The binder covered the open face of the β-sheet of bacterial small ribosomal subunit protein bS6, along with a loop beside it and the C-terminal tail. This surface has a hydrophobic middle and charged edges.

Target sequence: MRPYELMVLIHPDTEEVKAQVDEISEVIKGLGGEFLKADIWGKRRLAYPVNKQIEGYYALLDFNLEPSKVSEIDRLLKLRDRVLRHLIVRLDEE

Starting design, a three-helix minibinder of 63 residues: NSENEGYAAMYFEAIEYFKKEKDKKKIKKYYKLMKAAAKKIKTDDKKLKKFIKDLVKKAAKML

The two are predicted to dock like this:
Amino acid sequence: MRPYELMVLIHPDTEEVKAQVDEISEVIKGLGGEFLKADIWGKRRLAYPVNKQIEGYYALLDFNLEPSKVSEIDRLLKLRDRVLRHLIVRLDEE
Amino acid sequence: NSENEGYAAMYFEAIEYFKKEKDKKKIKKYYKLMKAAAKKIKTDDKKLKKFIKDLVKKAAKML
Repeated sequence: MRPYELMVLIHPDTEEVKAQVDEISEVIKGLGGEFLKADIWGKRRLAYPVNKQIEGYYALLDFNLEPSKVSEIDRLLKLRDRVLRHLIVRLDEE
Repeated sequence: NSENEGYAAMYFEAIEYFKKEKDKKKIKKYYKLMKAAAKKIKTDDKKLKKFIKDLVKKAAKML
């Protein structure tokens, strides 16, 4: 397993952002990952609009996962209608 | 989906967050990622190019 950090942008109209973040942590665990923590920043004004939104909720999730499973996280997050955008950073590189 | 422009902007917002958290290692890591994403942007939109270039300059001042 390797250390990763997921940054996720969640739709500003989301009523229970922590529930969305908890569901994402369950996706990570379901792929055999080790969920470490999440940090929800609250609603923020975006530096660049995403899908016509000028605001959104950011969250950071730290976890360990097999590198071969990272593309499946990408795929599953793209299917979530409240997730506007995400990025995944491998923490032990560079 | 606008991949590299959106990634560059998200990396910038991470840098602002880690600046407030005083996490210099994360600031440097996300700055390198931001620059790499900005270099991959292929667009004829001059206003977008200038906007992203200005964001990179702002990020550099936070190092």

The structures and binding effects were all computed rather than measured, and may not hold in reality.

Helix 1 lay across the sheet, with binder M10 nestled among target M7, Y58, R85, H86 and L87. Helix 2 covered target E5, V89 and the tail, while helix 3 met the target loop at A47 and Y48. Each step began from the best design so far, the parent sequence.

## Step 1: Y7F, F18W, F51L

In the Y7F, F18W, F51L variant, predicted recognition of the target about equaled that of the parent sequence, which was kept. Binder W18 retained the contact with target L60 and, having an indole NH, added a hydrogen bond to target E5. Binder position 7 traded target L87 for R85, and the smaller L51 only grazed the target loop. Gains and losses may have canceled.

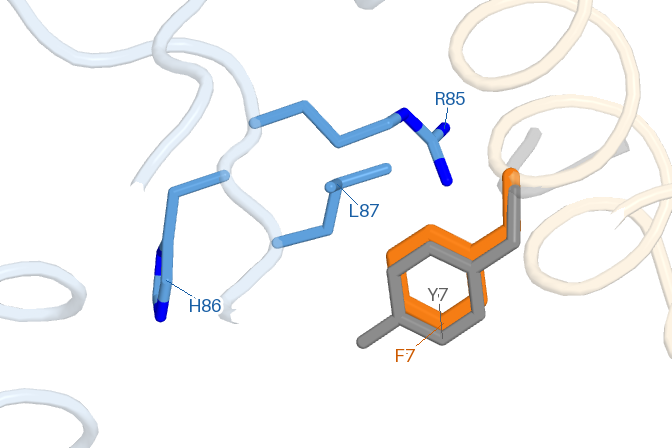
Binder Y7F beside target R85, H86 and L87, with the old side chain gray, the new one orange and target residues blue. Throughout, dashed lines are the polar contacts of just the one model drawn; the description keeps to bonds found in a majority of the models.

## Step 2: Y17N, Y30F

The Y17N and Y30F changes seemed to hurt predicted binding badly and were dropped. Binder N17 still touched target W41 but lost target L60 and the hydrogen bond to target D39. Binder F30 stayed on target V89 but had no hydroxyl to offer target E5. Either loss could have been responsible.

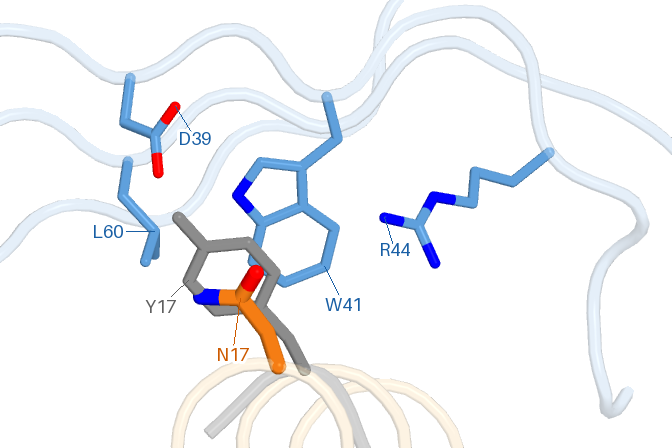
Binder Y17N with target D39, W41, R44 and L60.

## Step 3: S2N, Y7L, Y17F

For S2N, Y7L and Y17F, the computed verdict was neutral, and the parent sequence stood. Binder N2 gained a hydrogen bond to target Y48, while binder L7 largely let go of target L87. Binder F17 stayed against target W41 and L60 without bonding to D39, suggesting that this bond was dispensable.

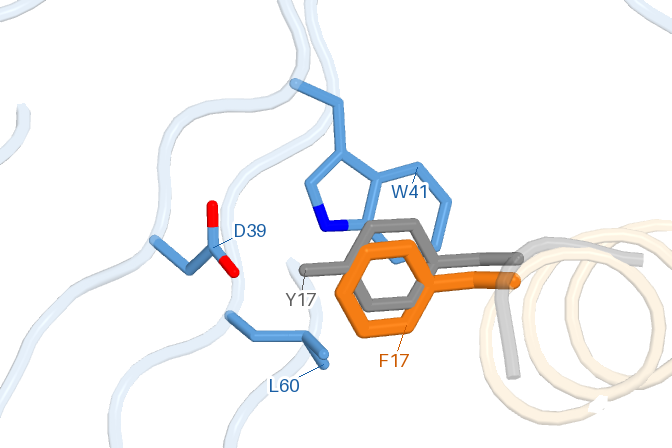
Binder Y17F with target D39, W41 and L60.

## Step 4: A9H, Y30F

With A9H and Y30F, modelled recognition was poorer than in the parent sequence, so neither was kept. Binder H9 reached target L46, A47 and Y48, where alanine had only brushed Y48, but binder F30 again gave up the bond to target E5. Two setbacks sharing Y30F pointed to that hydroxyl, although neither isolated it.

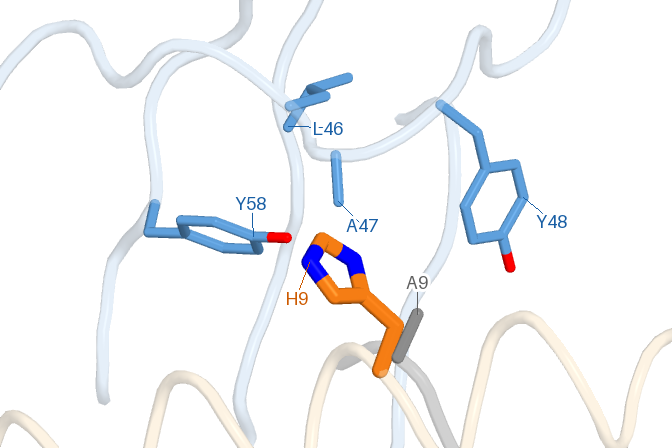
Binder A9H beside target L46, A47, Y48 and Y58.

## Step 5: M10Y, L33N, L48F

Together, M10Y, L33N and L48F were predicted to hurt severely and were discarded. The binder could not be placed reliably, leaving no new contacts to interpret. A rigid tyrosine may not have fitted where flexible methionine sat, and polar asparagine was plausibly a poor partner for target V89. Binder L48 had rested on target Y48, so that change could also have contributed.

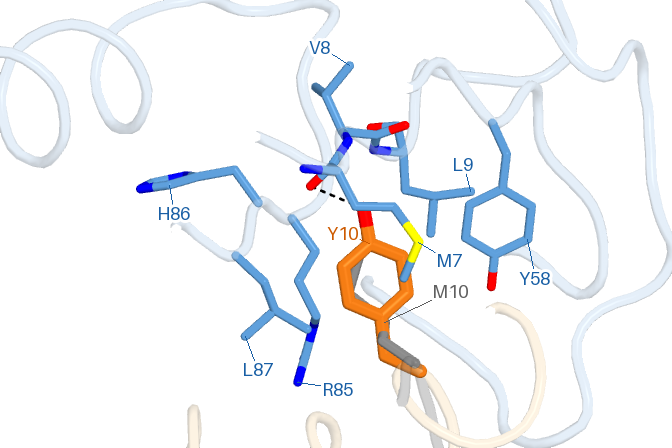
Binder M10Y among target M7, Y58, R85, H86 and L87.

## Step 6: E16G, F51L

The predicted verdict on E16G and F51L was neutral, leaving the parent sequence in place. Glycine removed a marginal contact with target R44, and binder L51 again drew back from target A47 and Y48. Helix 3's hold on that loop apparently mattered little.

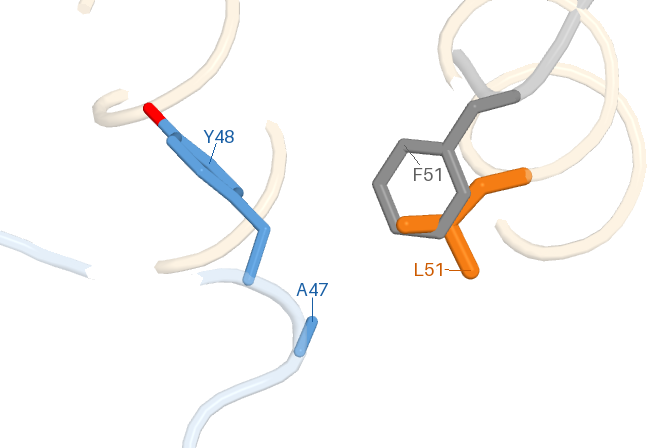
Binder F51L beside target A47 and Y48.

## Step 7: A9Y, E16Q, L48I

In the A9Y, E16Q, L48I variant, computed recognition roughly matched that of the parent sequence, and nothing was carried forward. Binder Y9 lay against target A47 and Y48 and hydrogen-bonded to the A47 backbone. Binder E13 lost its own bond to that backbone, perhaps making an even trade. Neither Q16 nor I48 touched the target consistently.

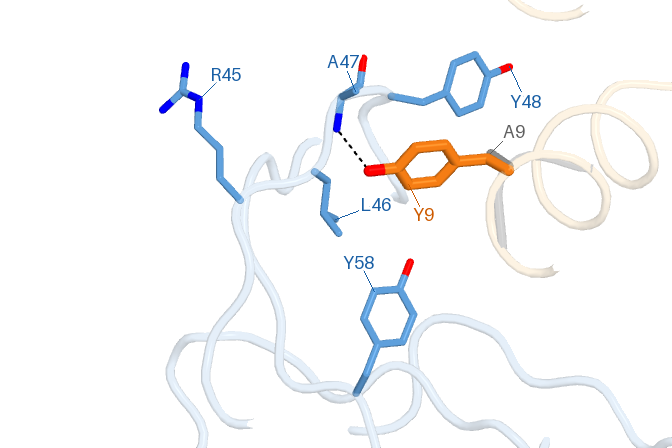
Binder A9Y with target R45, L46, A47, Y48 and Y58.

## Step 8: Y7R, F12R

The Y7R and F12R changes appeared to weaken predicted binding and were set aside. Binder R7 still lay on target L87, but binder position 12 lost its faint touch on target A47, and binder E13 lost its hydrogen bond there. That bond had also vanished in neutral steps, so the contacts did not explain the decline.

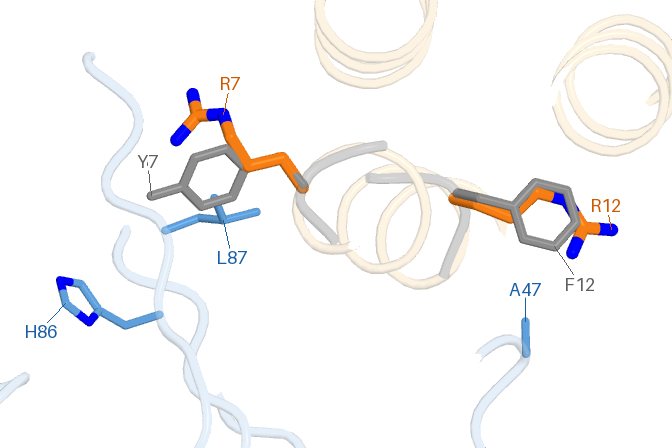
Binder Y7R and F12R with target A47, H86 and L87.

## Step 9: Y7R, Y17R, F51K

For Y7R, Y17R and F51K, the modelled verdict was neutral, and the parent sequence remained. Binder R17 formed a salt bridge with target D39 and stayed on W41, possibly compensating for the lost contact with target L60. Binder R7 kept target L87, while binder K51 only skimmed target Y48.

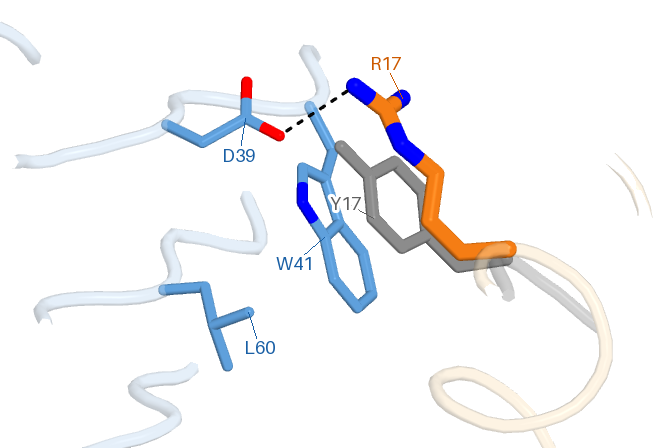
Binder Y17R with target D39, W41 and L60.

## Step 10: E13S, E16K, Y17W

In the E13S, E16K, Y17W variant, predicted recognition improved, and this became the parent sequence. Binder S13 kept target Y58 but gave up the bond to the target A47 backbone. Binder W17 held only target W41, and K16 made no lasting contact. Meanwhile binder A9 settled onto target A47 and Y48. The smaller serine may have let helix 1 approach the loop, but the three changes shared the credit.

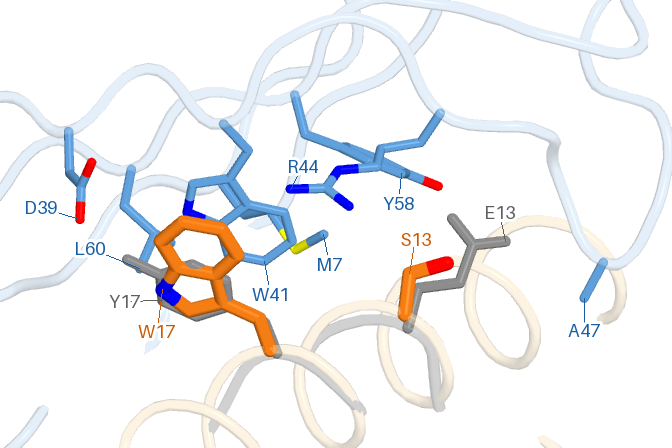
Binder E13S and Y17W with target M7, D39, W41, R44, A47, Y58 and L60.

## Step 11: E5I, Y7R, W17N

The binder changes E5I, Y7R and W17N seemed to do little to computed binding and were not retained. I5 stayed on target Y48 and N17 on target W41. Binder R7 kept target L87 but left R85, which formed a salt bridge with binder E3. In this setting, a large ring at position 17 appeared unnecessary.

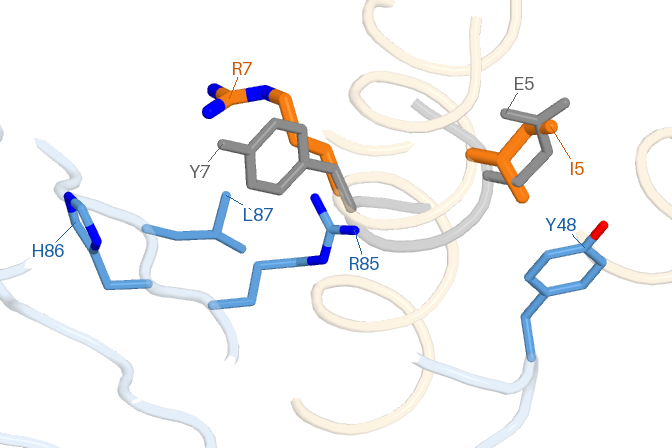
Binder Y7R and E5I with target Y48, R85, H86 and L87.

## Step 12: E5F, A9Y, W17N

For binder E5F, A9Y and W17N, the predicted verdict was strongly unfavorable, and the parent sequence stood. F5 and N17 kept target Y48 and W41, respectively. Binder Y9 exchanged target Y48 for L46 and bonded to the A47 backbone. These contacts offered no clear cause, and A9Y and W17N had each appeared in neutral variants. Two new rings a helical turn apart may have crowded the loop.

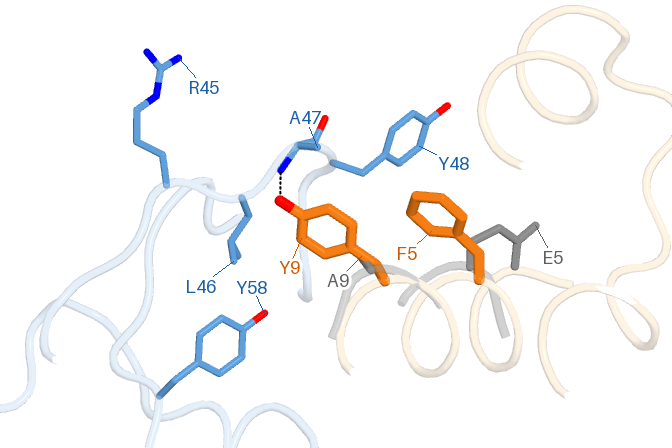
Binder A9Y and E5F with target R45, L46, A47, Y48 and Y58.

## Step 13: S2K, K29F

With S2K and K29F, modelled recognition was far poorer than in the parent sequence, and both were dropped. Binder F29 still covered target V89 and L91 but could not replace lysine's hydrogen bonds to the target backbone at R90 and E93. Losing that anchor was a plausible cause, although binder position 2 also slipped off target Y48.

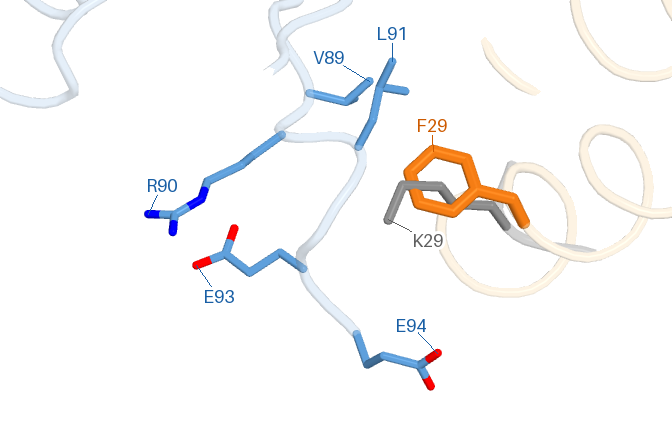
Binder K29F with target V89, R90, L91, E93 and E94.

## Step 14: Y7W, K29Y, K32H

The Y7W, K29Y and K32H changes were predicted to hurt greatly and were rejected. The binder shifted, with Y29 leaving the tail for target E5, W41 and L60. Binder W7 kept target R85 and L87, while position 32 lost a glancing contact with target E94. A second setback with a ring at position 29 suggested that the lysine helped hold the binder in register.

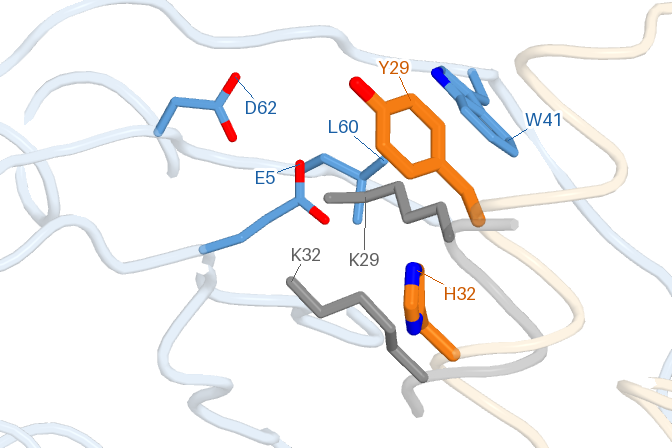
Binder K29Y and K32H with target E5, W41, L60 and D62, the old binder superposed on the new pose.

## Step 15: F18H, D23N

The computed verdict on F18H and D23N was neutral, so the parent sequence stayed. Binder H18 exchanged packing against target L60 for a hydrogen bond to target E5, seemingly a fair trade where nonpolar surface meets a charged edge. Binder position 23, in a loop, had no stable contact before or after.

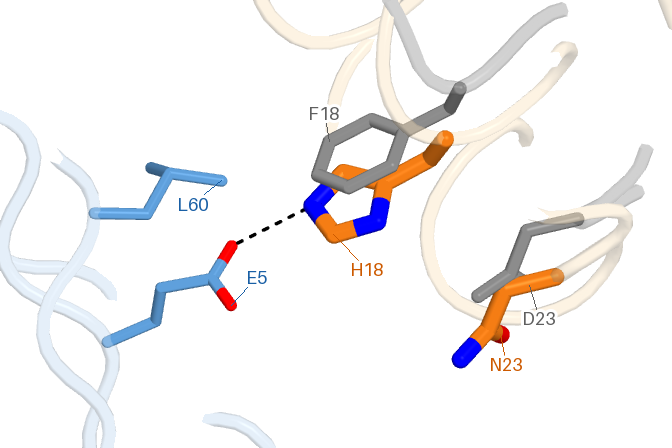
Binder F18H and D23N with target E5 and L60.

## Step 16: S2K, G6I

In the S2K, G6I variant, predicted recognition improved over the parent sequence, and both changes were kept. Where glycine had scarcely reached target Y48, V50 and R85, binder I6 packed against all three. Binder K2 stayed on target Y48, and binder E3 swapped a backbone hydrogen bond for a salt bridge with target R85. Filling the gap with a hydrophobic side chain was the likeliest explanation, though G6I was never tried alone. The presence of S2K here also pointed to K29F as the problem in step 13.

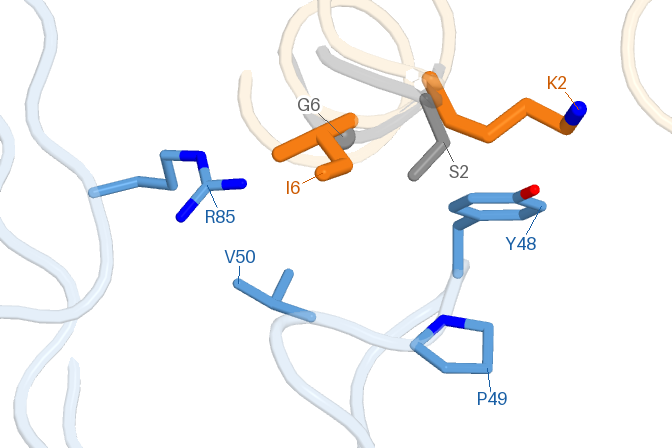
Binder G6I and S2K with target Y48, P49, V50 and R85.

## What the target wants

The best design carried S2K, G6I, E13S, E16K and Y17W. It was predicted to bind far better than the starting design, with a confidently modelled interface.

Final sequence: NKENEIYAAMYFSAIKWFKKEKDKKKIKKYYKLMKAAAKKIKTDDKKLKKFIKDLVKKAAKML

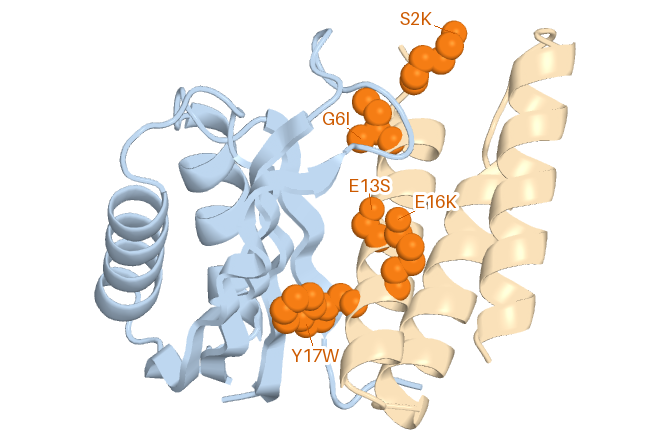
The final complex, with the target pale blue, the binder pale orange and side chains that differ from the start as orange spheres.

The predictions favored a hydrophobic face on binder helix 1: methionine at 10 in the middle of the sheet, Y11 on target L87, A14 on target M7, and isoleucine at 6 between target Y48, V50 and R85. Small residues at binder positions 9 and 13 suited the best design. On helix 2, they favored side chains that both pack and donate hydrogen bonds, with K29 holding the target backbone at R90 and E93 and Y30 reaching target E5, which also paired with binder K26.

Binder positions 7, 16, 18 and 51 were more forgiving, as was 17, where every residue tried touched target W41. The predictions argued against aromatics at 29 and against removing the Y30 hydroxyl. More tentatively, they disfavored a ring at 10, a polar residue at 33 and paired rings at 5 and 9, although all these warnings came from changes made in combination.